Design review of a minibinder against UPF0102 protein DWW79_12290

The target is the Alistipes UPF0102 protein DWW79_12290: MSSIRIGQRGEEIAARFLLSEGFDLLHRNWRSGRYELDIVARKEGVLHIVEVKSRKADGLTAPEEAMTRKKFNALFRAAQQYVALYRIDADTQFDLIAVDLLPDSTHRLRYIPNAMVPRW

The starting binder has 68 residues: MTREEIAEILRKMEKAIEKNGDSPYWYVDFDEDDDLTDEEIYRFWMRILRLEARYFRERRKRKRRARQ

The predicted pose of the binder on its target:
């Protein structure tokens, strides 16, 4: 499975999970110029910017990229653009969904709310 | 971008909410040469997003009252 198909599969799994948890999905793969957001969702008056990280859990896939300050700022700036464009009046929360794709075509999903808080 | 410049942006955003004036959208750039820690950058981003959302919330409230 190519890295593109791994990412597409993981995002589909994440989207289904969020729906099952009562989220309203506003956008998937949102793009505005150079800005990208994986999933934008809303639940209980909060806007959720959900990043999805997918990997094959077979040990042969490239290591996950570390979050750099530049990527971190790009994510927040994309969220700012989204809020301004759609005139969002809800507070924003940044979440991570990690998806491990297993050899038997099953998956393991971890939902990490407020995942973008910097570690000290 | 310096702490002083960020404080100025936040002050302008707060004034926009109070006066129902200019849009609170501001371009910010936290480059690698800043003295800011990752925690400070996160706090500033979250504050910026909260103020922007509050601006739109207050504008909607004012529009509803004006129609009553």
């Amino acid at each position: 499975m190519s890295s593109i198909r791994i990412g597409q599969r993981g995002e589909e799994i994440a989207a289904r999970f969020l729906l099952s948890e009562g989220f309203d999905l506003l956008h998937r793969n949102w793009r505005s110029g150079r800005y990208e957001l994986d999933i934008v969702a809303r639940k209980e008056g909060v806007l959720h910017i959900v990043e999805v990280k997918s990997r094959k859990a077979d040990g042969l896939t490239a290591p996950e990229e570390a979050m750099t300050r530049k990527k971190f700022n790009a994510l927040f700036r994309a969220a700012q653009q989204y809020v301004a464009l759609y005139r969002i009046d809800a507070d924003t929360q940044f979440d991570l969904i990690a998806v491990d794709l297993l050899p038997d075509s099953t998956h393991r999903l971890r939902y990490i709310p407020n995942a973008m808080v910097p570690r000290w | 971008m310096t702490r002083e410049e960020i404080a100025e942006i936040l002050r302008k955003m707060e004034k926009a909410i109070e006066k129902n004036g200019d849009s609170p959208y501001w371009y910010v750039d936290f480059d690698e040469d800043d003295d800011l820690t990752d925690e400070e950058i996160y706090r500033f981003w979250m504050r910026i997003l909260r103020l922007e959302a509050r601006y739109f919330r207050e504008r909607r409230k004012r529009k509803r009252r004006a129609r009553q």

Nothing here is measured; all structures and effects on binding are a model's predictions.

The I41V variant is predicted to bind about as strongly as the starting sequence. Ile41, in the binder's second helix, rests against target Arg69 and Phe72. The shorter valine keeps only Phe72, so the packing on Arg69 from here seems dispensable. Ile41 stays.

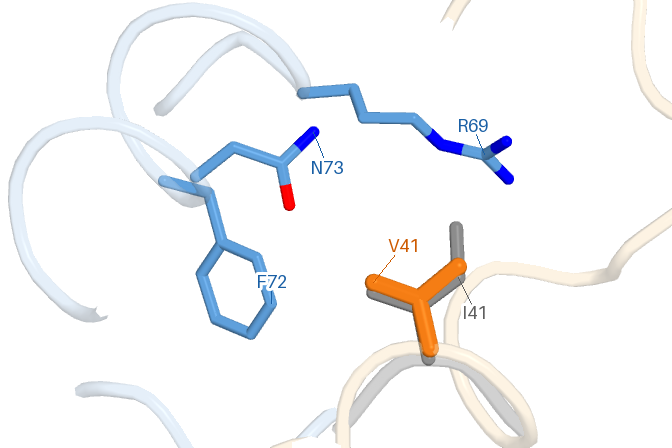
I41V beside target Arg69, Phe72 and Asn73, with the old side chain gray, the new one orange and target residues blue. The close-ups each come from a single predicted structure, whose polar contacts are dashed; the description keeps to bonds found in a majority of the models.

With D38L on the binder, predicted affinity falls far below that of the parent sequence. Asp38, in the second helix, forms a salt bridge with target Arg69 and lies against Pro118. Leucine cannot pair with the arginine, a plausible cause, although the variant cannot be placed reliably and its contacts are unknown. Asp38 stays.

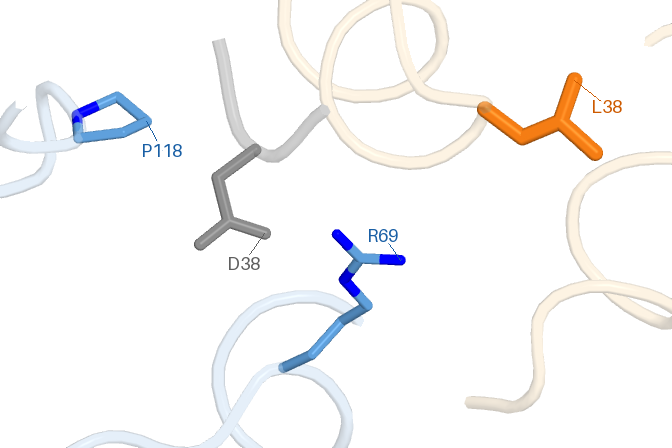
D38L laid onto the earlier design's pose, with target Arg69 and Pro118.

Modelled engagement of the target strengthens with W26I. This loop position hydrogen-bonds to target Gln80 through its backbone with either side chain. Elsewhere, binder Asp31 gains a backbone hydrogen bond to target Arg69, while binder Trp45 and Met46 lose some contacts. The smaller, branched residue may let the loop settle differently, but the contacts give no clear explanation. W26I joins the parent sequence.

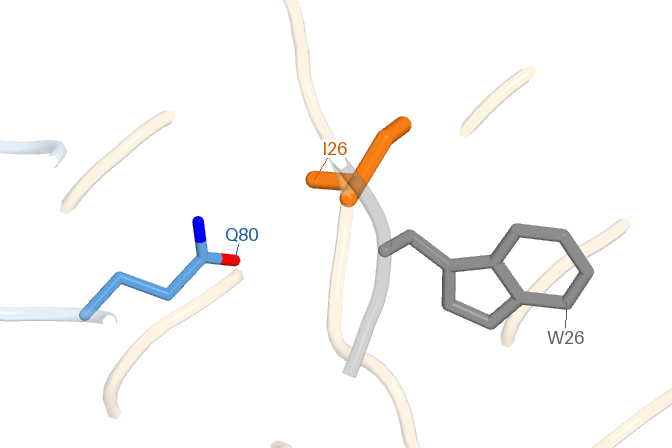
W26I with target Gln80.

Computed against the parent sequence, Y25E with F56Y is negative for binding. In the binder's loop, Tyr25 lies against target Gln80 and Ala84 and hydrogen-bonds to Gln81; glutamate holds no lasting contact. In the second helix, Tyr56 keeps the phenylalanine's target partners, Val83, Ala84, Arg87, Ile88 and Asp89. Losing the Tyr25 ring looks the likelier cause, but the effects are not separated. Neither substitution is kept.

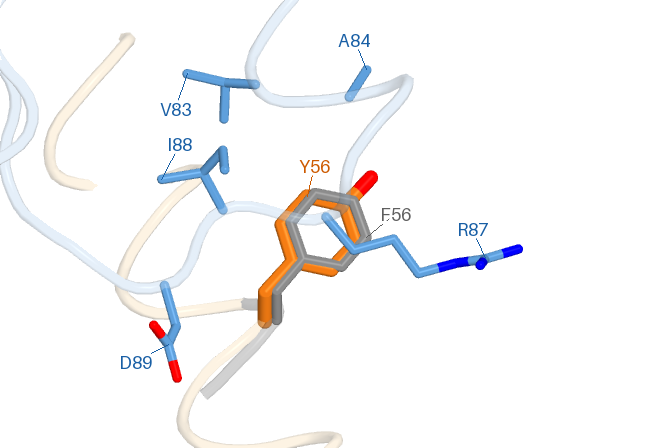
F56Y among target Val83, Ala84, Arg87, Ile88 and Asp89.

E32M is a probable wash for predicted binding. Binder Glu32, in the loop, leans on target Arg69, whereas methionine only grazes Asn73. Binder Tyr25 loses its contacts as Tyr27, Val28 and Asp34 find new ones, which suggests the loop has more than one workable arrangement. Glu32 stays.

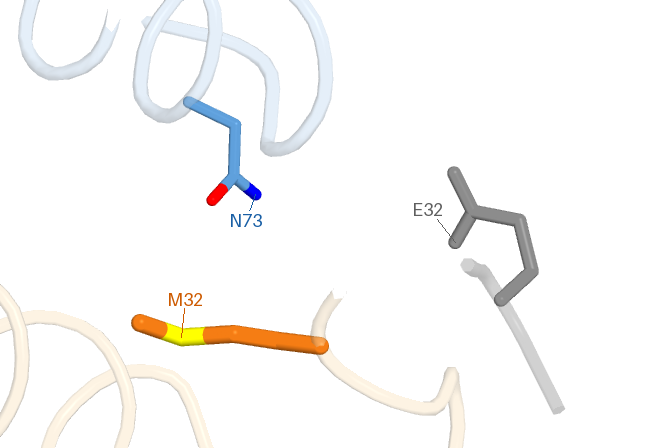
E32M near target Asn73, with the old binder laid onto the new pose.

The R57T variant is expected to bind less strongly than the parent sequence. Arg57 reaches from the second helix to hydrogen-bond with the backbone of target Asp89. Threonine hardly meets that residue and is probably too short to supply the bond. Nearby, binder Ala53 also loses its contact with target Ala90. Arg57 stays.

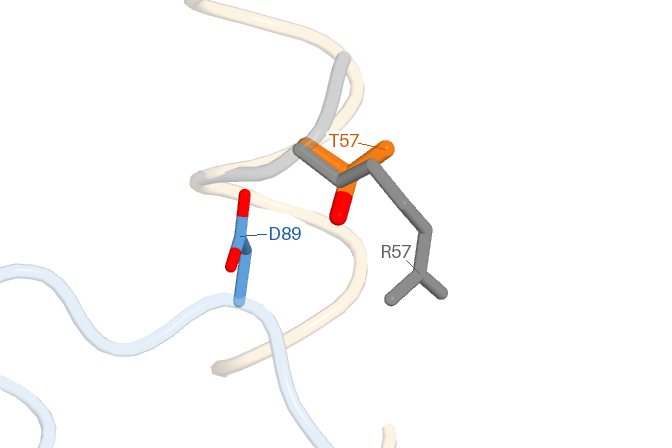
R57T with target Asp89.

With F30I, predicted affinity roughly matches that of the parent sequence. The loop backbone at Phe30 hydrogen-bonds to target Asn73, while isoleucine only brushes Asn73 and Arg77. Neighbouring loop residues lose their hold on target Arg69 and Arg77, but binder Trp45, Met46 and Ile48 gain contacts, perhaps in compensation. Phe30 stays.

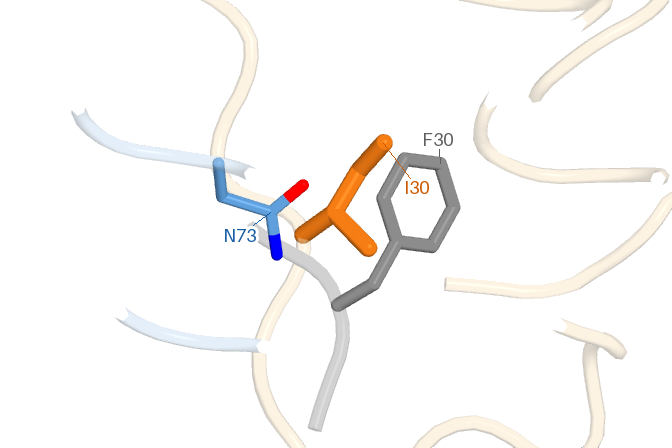
F30I with target Asn73.

Modelled engagement wanes with F56R. Binder Phe56 covers target Val83, Ala84 and the stretch from Arg87 to Asp89. Arginine adds a hydrogen bond to the backbone of target Ile88 but no longer packs against that residue or Ala84. A flat ring appears to suit this partly nonpolar patch better than a flexible, charged chain. Phe56 stays.

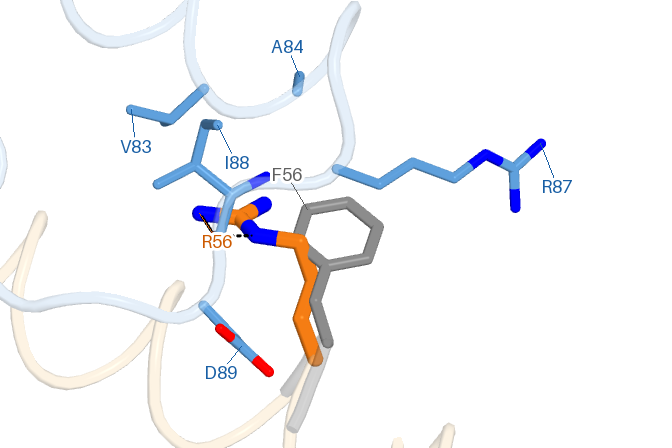
F56R among target Val83, Ala84, Arg87, Ile88 and Asp89.

The computed outcome of D31W with R60D is strongly negative for binding. Trp31 preserves the loop's backbone hydrogen bond to target Arg69. Arg60, in the second helix, forms a salt bridge with target Asp89 and hydrogen-bonds to the backbone of Arg87; aspartate loses both and may be repelled by Asp89. The charge reversal is the likelier cause, though it is not tested alone. Both substitutions are dropped.

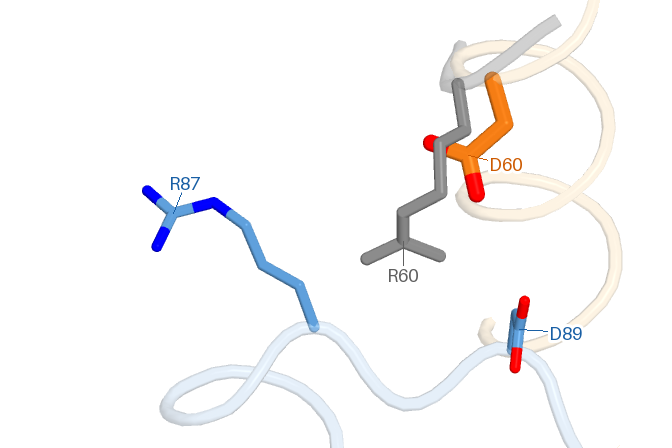
R60D with target Arg87 and Asp89.

D31K with E52Q is a probable improvement in predicted binding. Lys31 keeps the loop's backbone bond to target Arg69. In the second helix, Glu52 touches target Val83 and Ala84 and hydrogen-bonds to the Ala84 backbone; Gln52 bonds instead to the backbone of target Gln80 and rests on Gln80 and Val83. Binder Glu32 gains a bond to the target's Arg69 backbone, and binder Ile48 now meets Gln80. A neutral amide may suit a backbone partner better than a carboxylate does, but neither substitution can be credited alone. Both join the parent sequence.

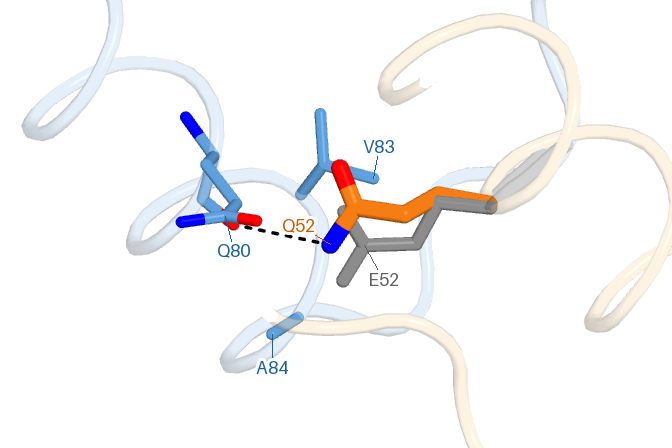
E52Q with target Gln80, Val83 and Ala84.

The variant carrying F30G and R60K is predicted to bind far less strongly than the parent sequence. Gly30 loses the backbone bond to target Asn73, and binder Tyr27 and Asp29 let go of target Arg77. Lys60 retains the salt bridge with target Asp89 but not the bond to the Arg87 backbone. A looser loop, the loss of arginine's branched hydrogen-bonding group, or both could be responsible. Neither substitution is kept.

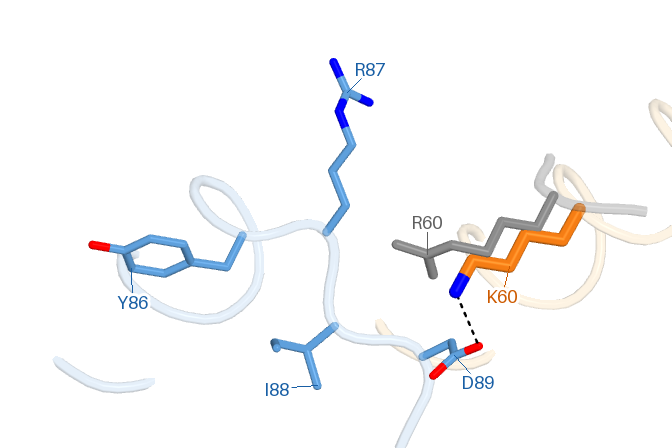
R60K with target Tyr86, Arg87, Ile88 and Asp89.

With T37E, predicted affinity decreases relative to the parent sequence. This loop residue, just ahead of the second helix, only skims target Arg69 as either threonine or glutamate, so the contacts do not explain the loss. Threonine often caps the start of a helix and might do so here. Thr37 stays.

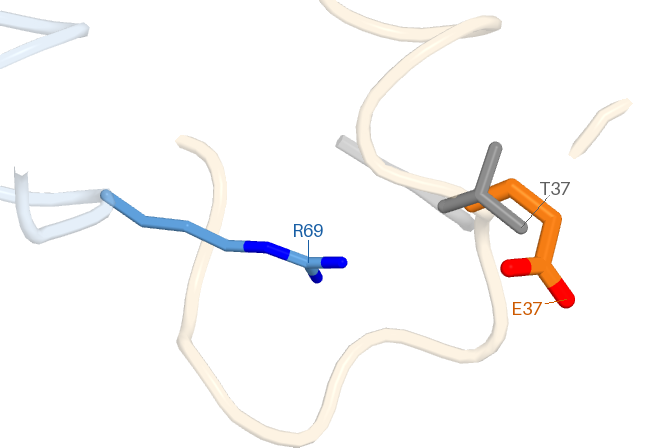
T37E with target Arg69.

When Y25E and F56Y are applied to the parent sequence that now carries Lys31 and Gln52, modelled engagement weakens again. Glu25 makes only glancing contact with target Tyr35, Gln80 and Gln81, in place of tyrosine's packing and hydrogen bond. Tyr56 keeps most of the phenylalanine's patch but loses target Ile88, so either substitution could contribute. Both are dropped.

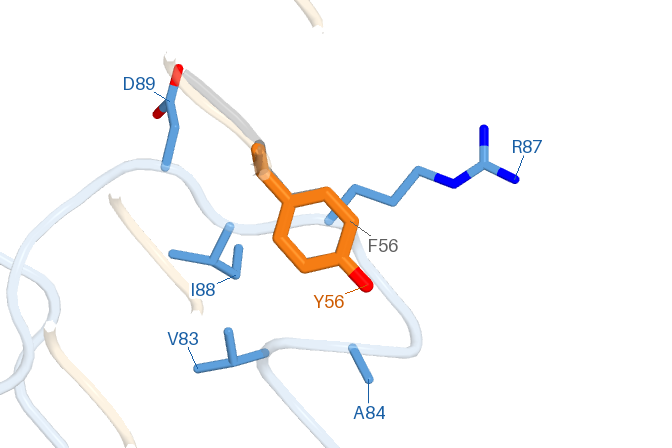
F56Y with target Val83, Ala84, Arg87, Ile88 and Asp89.

Computed against the parent sequence, E39M is about flat for binding. Glu39, early in the second helix, lies against target Pro118 and Trp120, and methionine keeps only Pro118. Neither the charge nor the Trp120 contact seems essential here. Glu39 stays.

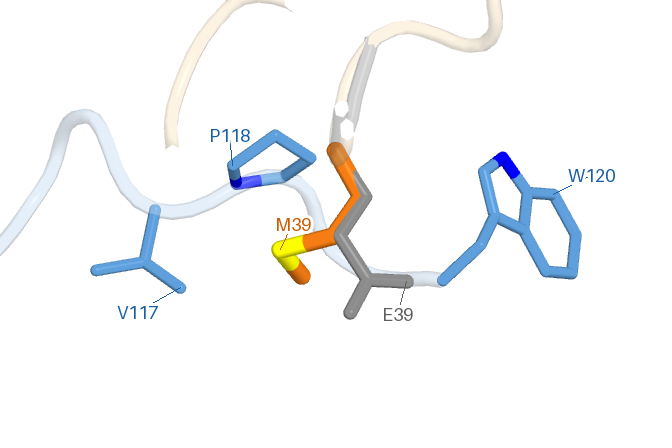
E39M with target Val117, Pro118 and Trp120.

D38E is predicted to make little difference to binding. Like aspartate, glutamate at this helix position forms the salt bridge with target Arg69 and touches Pro118. Set beside the large loss with leucine, this suggests that the negative charge matters more than side-chain length. Asp38 stays.

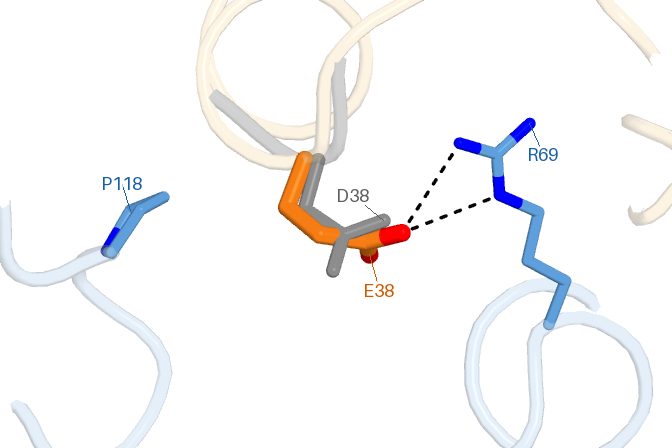
D38E with target Arg69 and Pro118.

The variant with Y25E and K31G is expected to bind far less strongly than the parent sequence. Glu25 scarcely reaches target Gln80 and Gln81 and loses Ala84, while Gly31 keeps the backbone bond to target Arg69. Glycine may loosen a loop already deprived of its tyrosine, though the two effects cannot be separated. Neither substitution is kept.

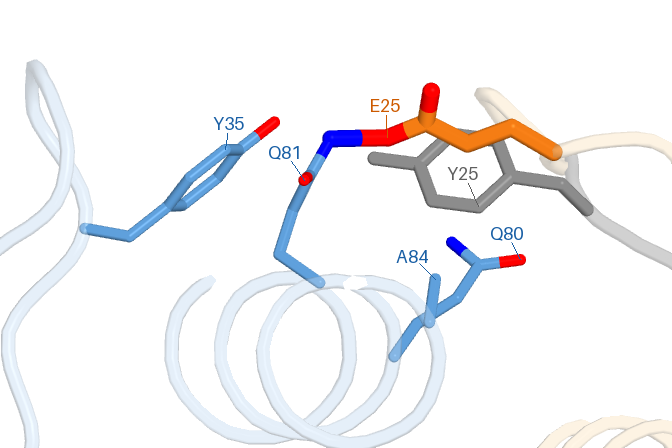
Y25E with target Tyr35, Gln80, Gln81 and Ala84.

The best design overall carries W26I, D31K and E52Q. It is predicted to bind far better than the starting sequence, and its interface is modelled with confidence. Its sequence is: MTREEIAEILRKMEKAIEKNGDSPYIYVDFKEDDDLTDEEIYRFWMRILRLQARYFRERRKRKRRARQ

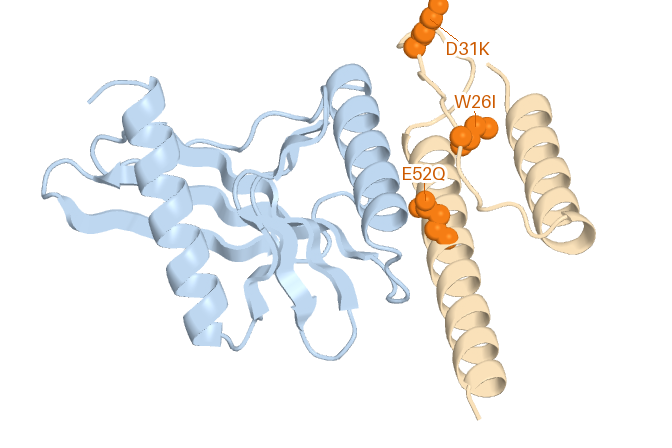
The whole final complex, with the target pale blue, the binder pale orange and the side chains changed by W26I, D31K and E52Q as orange spheres.

The predictions favor a helix with a nonpolar face and complementary charges at either end. Binder Tyr42, Trp45, Met46 and Leu49 cover the target surface around Phe76 and Phe94, although no substitution tests them. Position 38 favors an acid, aspartate or glutamate, facing target Arg69. At the other end, the favored residues are phenylalanine at 56, over target Val83 and Ala84, and arginines at 57 and 60, reaching target Asp89 and the nearby backbone. Glutamine at 52, against target Gln80, is favored in combination with lysine at 31.

The binder's loop meets target Arg69, Asn73 and Gln80 largely through its backbone. There the predictions favor isoleucine over tryptophan at 26, threonine over glutamate at 37, and probably tyrosine at 25. Across the binder, Ile30, Met32, Met39 and Val41 are each tolerated without gain. The predictions argue against leucine at 38, arginine at 56 and threonine at 57. On the evidence of paired substitutions only, they also argue against glutamate at 25, glycine at 30 or 31, and replacing Arg60, even with lysine.